A lone phenylalanine sits on a helix of the target, in a site otherwise crowded with lysines and acidic side chains. The target is a carboxymuconolactone decarboxylase-like domain-containing protein from Bacillota, and the binder is an antibody Fv. All structures and outcomes here come from computational prediction, with nothing measured in the laboratory.

Target: MSYIDERKENGEMNKELVKSAPEIMKAFGDLHAEYTKESATTLVEKEMVALGISITIKCIPCMLAHITSFKKAGGTREQLVDVIKTCILMNGGPGTAYGAKALKMYDELD

Starting design: VH: EVQLVESGAEVKKPGASVKVSCKASGYDIDDDDMTWVRQAPGQGLEWMGWIKTYDGLMNYAQRLQGRVTMTTDTSTSTAYMELRSLRSDDTAVYYCARTIVRINGENVNALDPWGQGTLVTVSS VL: DIQMTQSPSSLSASVGDRVTITCRASQSVRKKLNWYQQKPGKAPKLLISAASVLLSGVPSRFSGSGSGTDFTLTISSLQPDDFATYYCQQSYSSPYTFGQGTKLEIK

The predicted pose of the binder on its target:
Amino acid sequence: MSYIDERKENGEMNKELVKSAPEIMKAFGDLHAEYTKESATTLVEKEMVALGISITIKCIPCMLAHITSFKKAGGTREQLVDVIKTCILMNGGPGTAYGAKALKMYDELD
Amino acid sequence: EVQLVESGAEVKKPGASVKVSCKASGYDIDDDDMTWVRQAPGQGLEWMGWIKTYDGLMNYAQRLQGRVTMTTDTSTSTAYMELRSLRSDDTAVYYCARTIVRINGENVNALDPWGQGTLVTVSS
Amino acid sequence: DIQMTQSPSSLSASVGDRVTITCRASQSVRKKLNWYQQKPGKAPKLLISAASVLLSGVPSRFSGSGSGTDFTLTISSLQPDDFATYYCQQSYSSPYTFGQGTKLEIK
Repeated sequence: MSYIDERKENGEMNKELVKSAPEIMKAFGDLHAEYTKESATTLVEKEMVALGISITIKCIPCMLAHITSFKKAGGTREQLVDVIKTCILMNGGPGTAYGAKALKMYDELD
Repeated sequence: EVQLVESGAEVKKPGASVKVSCKASGYDIDDDDMTWVRQAPGQGLEWMGWIKTYDGLMNYAQRLQGRVTMTTDTSTSTAYMELRSLRSDDTAVYYCARTIVRINGENVNALDPWGQGTLVTVSS
Repeated sequence: DIQMTQSPSSLSASVGDRVTITCRASQSVRKKLNWYQQKPGKAPKLLISAASVLLSGVPSRFSGSGSGTDFTLTISSLQPDDFATYYCQQSYSSPYTFGQGTKLEIK
């Protein structure tokens, strides 16, 4: 199964969660909107931090979502490699395993 | 060719609800966010909100909070906007539009293409 | 919310004229500024994004400029097809607000 397919499946499952818990998920959408507002960091920089966290906590669905947002914001493959270097420094083996997955997601996802 | 085709015009009484559909073709509806914009007769464009079609997260204009719901159905490539507790000042043409996040390396969140618009008339 | 103010609200011009429409944001939107053209009874059409990038199929007589708070849309030689209402929209921060519009009429 490709990461494209996995992202679509995760999105459909999340839509069921939105239907089941609409108020909390609405609040989460508002939090996301606040996260993307003007601040000291650019959107690409914010997504790089989110990817470092996502790789570190081993959240595949989070990685899929944030790779998508990172690419849409103009994040480069070279910037992603630098995030992965930090993950390897801080986490060792898991940083390599999930870093490799993040690279594949970047290359495979639109 | 990317196209957005909206449902037909509707006439509603105050207090009712309306649900406008927007069928996408020529692209995967999950790839781009959907924005809704309305235009009262003789007036300018009013941003209503967006929905992230791949996961259903949404953000609505504050004046519409509590009255608007945006959803998607990936199996039919259709986005929906429902406006509840209609008032006469909700009379407008309602547009869906695909959100293009990035052009020439810039994050722009531009709207292209737009649906043809759905006239919703709210009259007593 | 970021308020977008267009000037003028309307103007009359003749075919062949050079027309400039301005758009001012209540705070910096950097280059996150889009321009739309709307003809009566039709949906808006995206002309320019990122302040200055012309969309494919848009005539080269249209141009955009600006950054920060002050933006312009210019039509270098007005054609009959250009009589419409023009809207700017900031896309820097949600809600992505529109200007009130500028109606361009034939003199």

HC and LC mark the antibody's heavy and light chains, each numbered sequentially rather than by an antibody scheme. Every step mutates the template, the best design so far.

## Step 1: HC 30, 31 and 55

Problem: What follows when HC D30E+D31Q+D55H replaces aspartates in CDR-H1 and CDR-H2?

Solution: The variant comes out behind in the prediction. In the template, HC Asp30 pairs with target Lys15 but lies near the like-charged Glu12. HC Asp31 and Asp55 make backbone hydrogen bonds with target Lys72 and Asn14, respectively. The variant has no reliable pose, so no single mutation can be blamed.

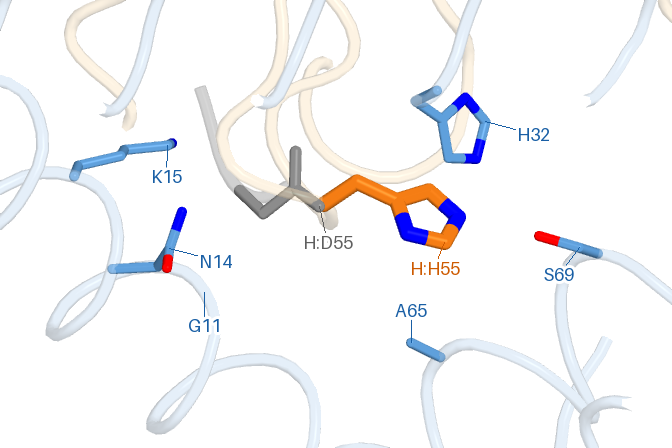
HC D55H, overlaid on the template's pose, with the old side chain gray, the new one orange and target residues, including Asn14 and Lys15, blue. The close-ups each come from a single predicted structure, whose polar contacts are dashed; only those that persist from model to model count as bonds in the text.

## Step 2: HC 30, 55 and 102

Problem: How does HC D30A+D55T+R102Y fare, with three charged side chains made neutral?

Solution: It is a poorer predicted binder. Alanine cannot keep the salt bridge to target Lys15, threonine adds a branch beside Asn14, and a ring replaces the flexible CDR-H3 arginine that rests against target Lys72 and Gly74. With the pose uncertain, their separate effects are unknown.

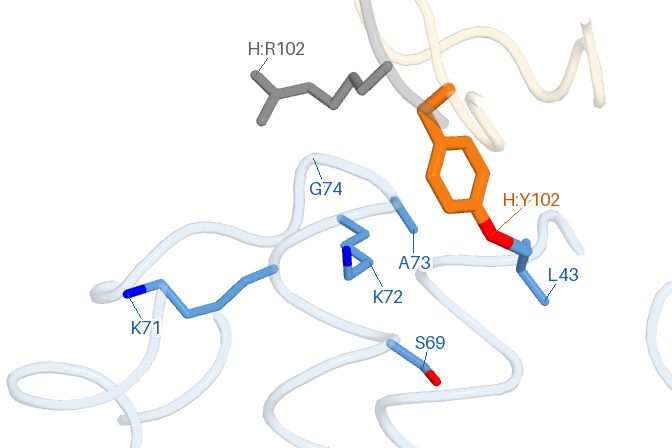
HC R102Y near target Lys72, Ala73 and Gly74.

## Step 3: HC 30 and 102, LC 92

Problem: What does HC D30E+R102W with LC Y92R do?

Solution: This variant falls behind in the prediction. LC Tyr92, in CDR-L3, touches and hydrogen-bonds to target Glu38. Arginine might pair with that acid, but no dependable pose emerges to show it, or to place the longer HC Glu30 and bulky Trp102.

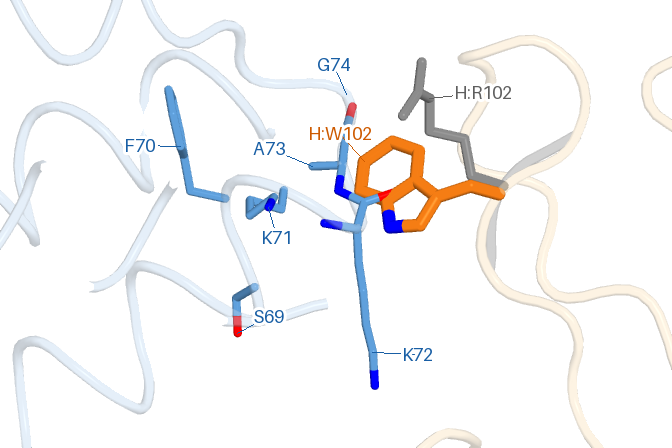
HC R102W, overlaid on the template's pose, near target Lys72 and Gly74.

## Step 4: HC 54

Problem: What happens when HC Y54M swaps a ring for a flexible chain in CDR-H2?

Solution: The result is a far better predicted binder and becomes the template. The tyrosine only grazes the target, whereas methionine lies against target Arg7 and Lys8, whose long carbon stems offer nonpolar surface.

HC Asp55 also gains a salt bridge to target Arg7 and contact with Gly11, and LC Lys32 settles against target Glu38, although HC Asp30 loses its bridge to Lys15. Methionine probably lets the loop sit more snugly on this helix.

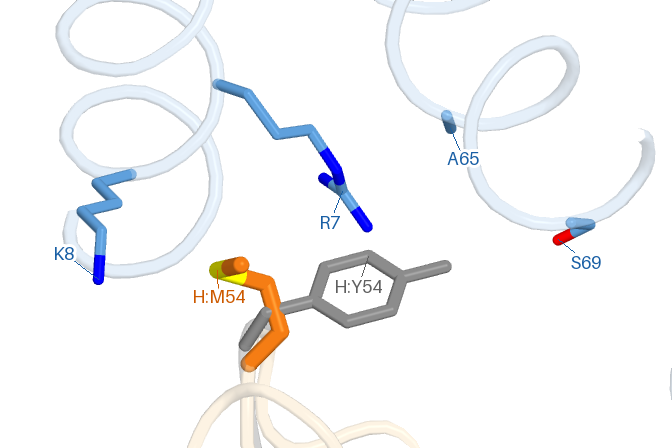
HC Y54M with target Arg7 and Lys8.

## Step 5: HC 58

Problem: Is an acid suited to CDR-H2 in HC M58D?

Solution: The prediction puts it behind the template. Aspartate keeps methionine's contact with target Lys26 and adds a salt bridge. However, framework HC Gln65 loses its hydrogen bond and packing with that lysine, and HC Asp55 leaves target Gly11. The new charge pair seems to cost more nearby than it contributes.

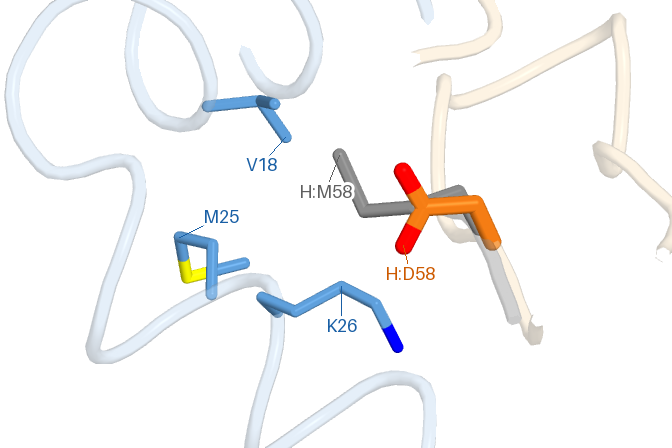
HC M58D beside target Val18, Met25 and Lys26.

## Step 6: HC 30, 58 and 107

Problem: Where does HC D30Q+M58D+N107I, spanning all the heavy-chain CDRs, stand?

Solution: It lands far behind in the prediction, without a trustworthy pose. Glutamine removes the like charge near target Glu12, but isoleucine lacks the amide with which HC Asn107 hydrogen-bonds to the backbone of target Ala73. HC M58D is unfavorable alone; the others' shares cannot be separated.

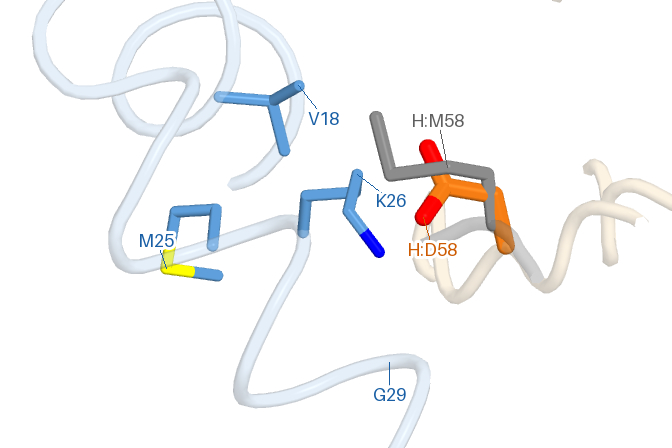
HC M58D, overlaid on the template's pose, near target Met25 and Lys26.

## Step 7: HC 58

Problem: How does a neutral amide compare in HC M58Q?

Solution: It comes out about level in the prediction, so the template stays. Methionine's packing on target Lys26 gives way to light brushes with Val18, Lys26, Gly29 and Asp30. That packing appears dispensable, and glutamine may be tolerated better than aspartate because it is uncharged and nearer methionine's length.

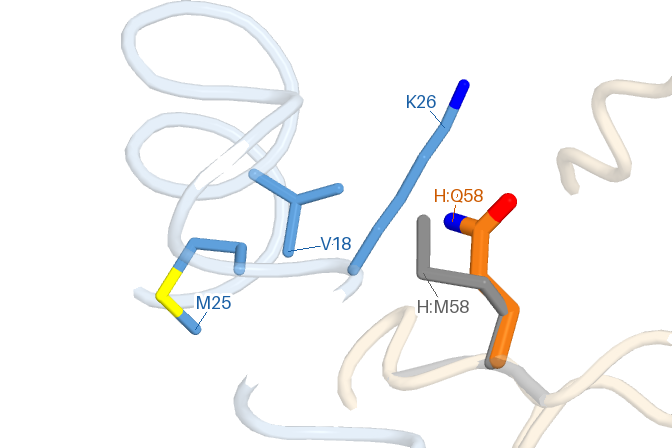
HC M58Q beside target Val18, Met25 and Lys26.

## Step 8: HC 30, 101 and 107

Problem: What comes of HC D30K+V101M+N107V, a charge reversal with two nonpolar substitutions in CDR-H3?

Solution: This is a much poorer predicted binder. HC Met101 reaches target Leu43, Lys72 and Ala73, where valine hardly makes contact. But HC Val107 loses the hydrogen bond to Ala73, and HC Lys30, rather than pairing with target Glu12, merely skims Lys72.

HC Asp28 also loses its salt bridge to target Lys8, and HC Gln65 lets go of Lys26. These scattered losses plausibly outweigh the added packing.

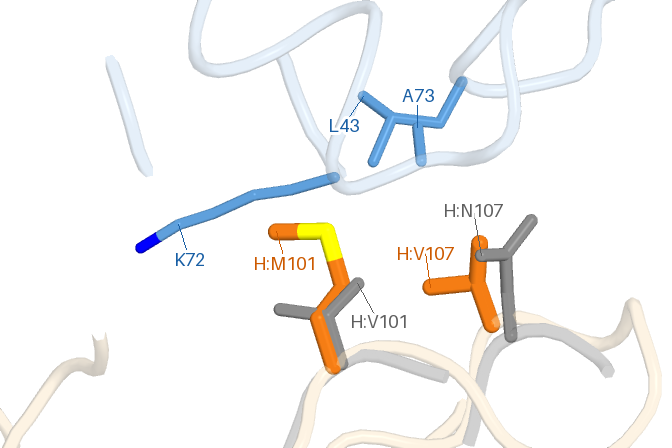
HC V101M+N107V near target Leu43, Lys72 and Ala73.

## Step 9: HC 57

Problem: What is the effect of HC L57R in CDR-H2?

Solution: Predicted binding is far poorer. The leucine nestles against target Phe28, that lone phenylalanine, and against Gly29 and His32. Arginine yields no settled pose, probably because a long, charged side chain suits this largely nonpolar patch badly.

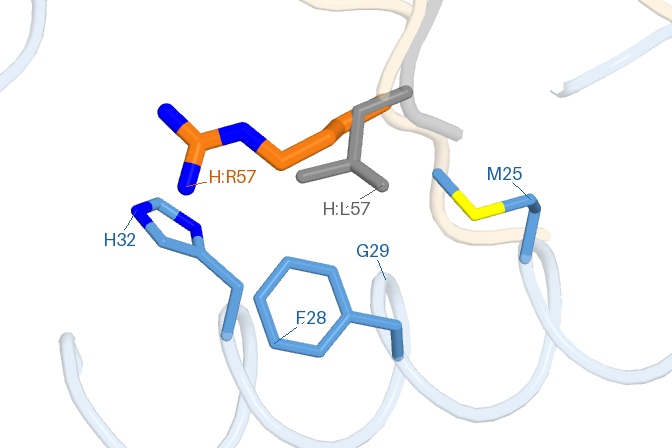
HC L57R by target Phe28, Gly29 and His32.

## Step 10: HC 52

Problem: Does it matter if HC K52M removes a CDR-H2 charge while keeping a similar shape?

Solution: The variant comes out far behind in the prediction, and its pose is uncertain. The lysine makes only glancing contact with target His32, so the contacts do not explain this. Its charge might help organize the loop.

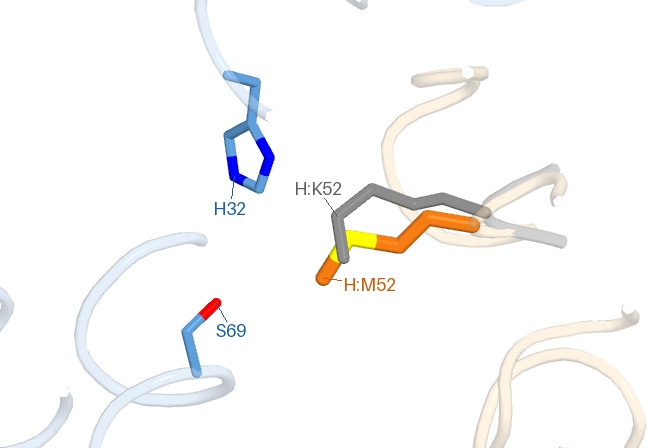
HC K52M, overlaid on the template's pose, near target His32 and Ser69.

## Step 11: HC 55

Problem: How does a charge reversal in CDR-H2, HC D55R, turn out?

Solution: It makes a far poorer predicted binder. The aspartate pairs with target Arg7, fits against Gly11 and Asn14, and shares a backbone hydrogen bond with Asn14. Arginine would bring bulk and a like charge, which may explain why no convincing pose forms. The earlier histidine and threonine variants also lack the acid, though they carry other mutations.

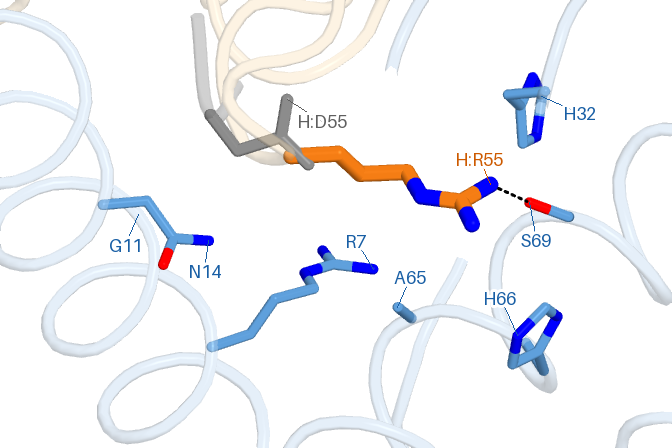
HC D55R among target Arg7, Gly11 and Asn14.

## Step 12: LC 92

Problem: What does LC Y92Q, a ring exchanged for an amide in CDR-L3, bring?

Solution: It comes out ahead in the prediction and is the new template. In the preceding template, tyrosine simply rests on target Glu38; glutamine hydrogen-bonds to its backbone. LC Ser93 gains a hydrogen bond to target Lys37, while LC Arg30 trades its salt bridge with Glu38 for packing. The slimmer side chain may let the light chain meet this loop more closely.

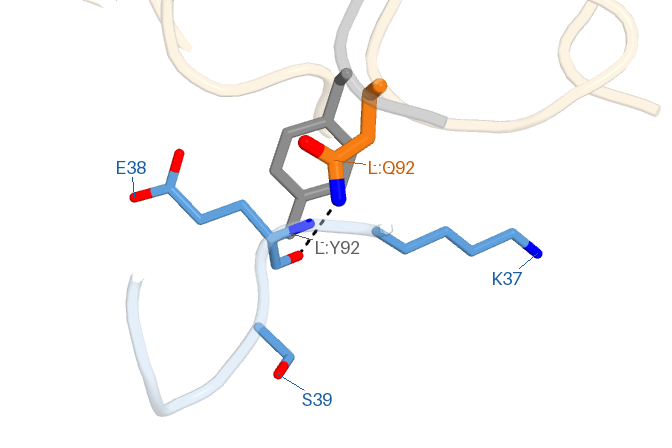
LC Y92Q at target Lys37, Glu38 and Ser39.

## Step 13: HC 58, LC 30 and 92

Problem: How does HC M58P with LC R30Y+Q92Y compare?

Solution: The combination is a poorer predicted binder. HC Pro58 only skims target Lys26 and its neighbors, HC Trp50 loses target Ala33, and HC Asp55 loses Gly11. In CDR-L1, LC Tyr30 finds no stable contact, giving up arginine's hold on target Glu38 and Ser39.

The restored LC Tyr92 packs against target Lys37 and Glu38 and keeps the backbone hydrogen bond, so that bond is not unique to glutamine. Proline may distort CDR-H2, but its effect is not isolated.

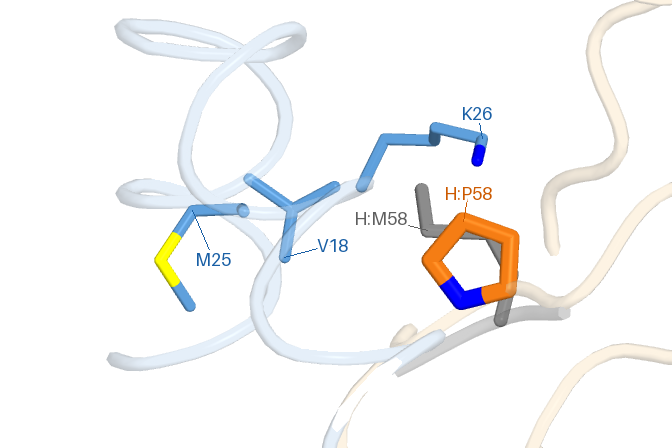
HC M58P near target Val18, Met25 and Lys26.

## Step 14: LC 30, 32 and 93

Problem: What results from LC R30Y+K32R+S93E, across CDR-L1 and CDR-L3?

Solution: The prediction places it ahead, and all three mutations carry forward. LC Arg32 keeps lysine's packing and salt bridge with target Glu38 and adds a hydrogen bond to the backbone of Thr36. LC Glu93 replaces serine's hydrogen bond to target Lys37 with a salt bridge. LC Tyr30 now leans on target Glu38, though arginine's contacts with Ser39 are gone. Matching the loop's adjacent opposite charges probably helps, but the credit belongs to the set.

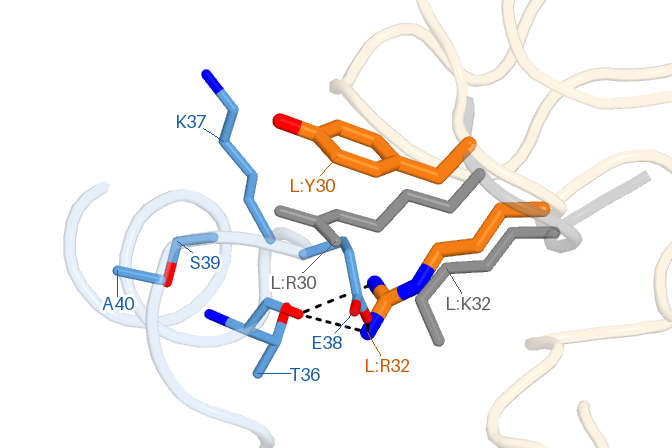
LC K32R+R30Y beside target Thr36, Lys37, Glu38 and Ser39.

## The final design

The best design carries HC Y54M and LC R30Y+K32R+Y92Q+S93E. It is a far better predicted binder than the start, with a confidently modelled interface.

Final design: VH: EVQLVESGAEVKKPGASVKVSCKASGYDIDDDDMTWVRQAPGQGLEWMGWIKTMDGLMNYAQRLQGRVTMTTDTSTSTAYMELRSLRSDDTAVYYCARTIVRINGENVNALDPWGQGTLVTVSS VL: DIQMTQSPSSLSASVGDRVTITCRASQSVYKRLNWYQQKPGKAPKLLISAASVLLSGVPSRFSGSGSGTDFTLTISSLQPDDFATYYCQQSQESPYTFGQGTKLEIK

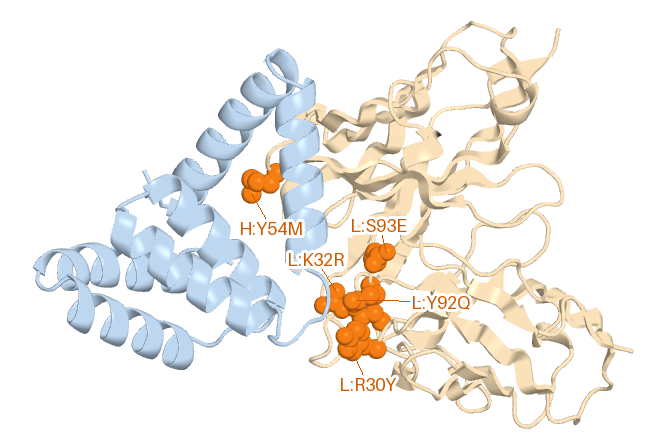
The final complex, with the target pale blue, the binder pale orange and side chains that differ from the start as orange spheres.

## What the target wants

The predictions favor an interface centered on CDR-H2: flexible, nonpolar HC Met54 against target Arg7 and Lys8, a small acid at HC 55 facing Arg7, and HC Leu57 on Phe28 and His32. HC Lys52 is best kept despite its slight contact, and HC 58 accepts methionine or glutamine.

At the target's Lys37–Glu38 loop, they favor glutamine at LC 92 and, as a set, tyrosine at LC 30, arginine at LC 32 and glutamate at LC 93.

They disfavor arginine at HC 55 or 57, methionine at HC 52 and aspartate at HC 58. Changes at HC 30, 31, 101, 102 and 107 appear only in combinations that fall behind, so the case for keeping those residues is weaker.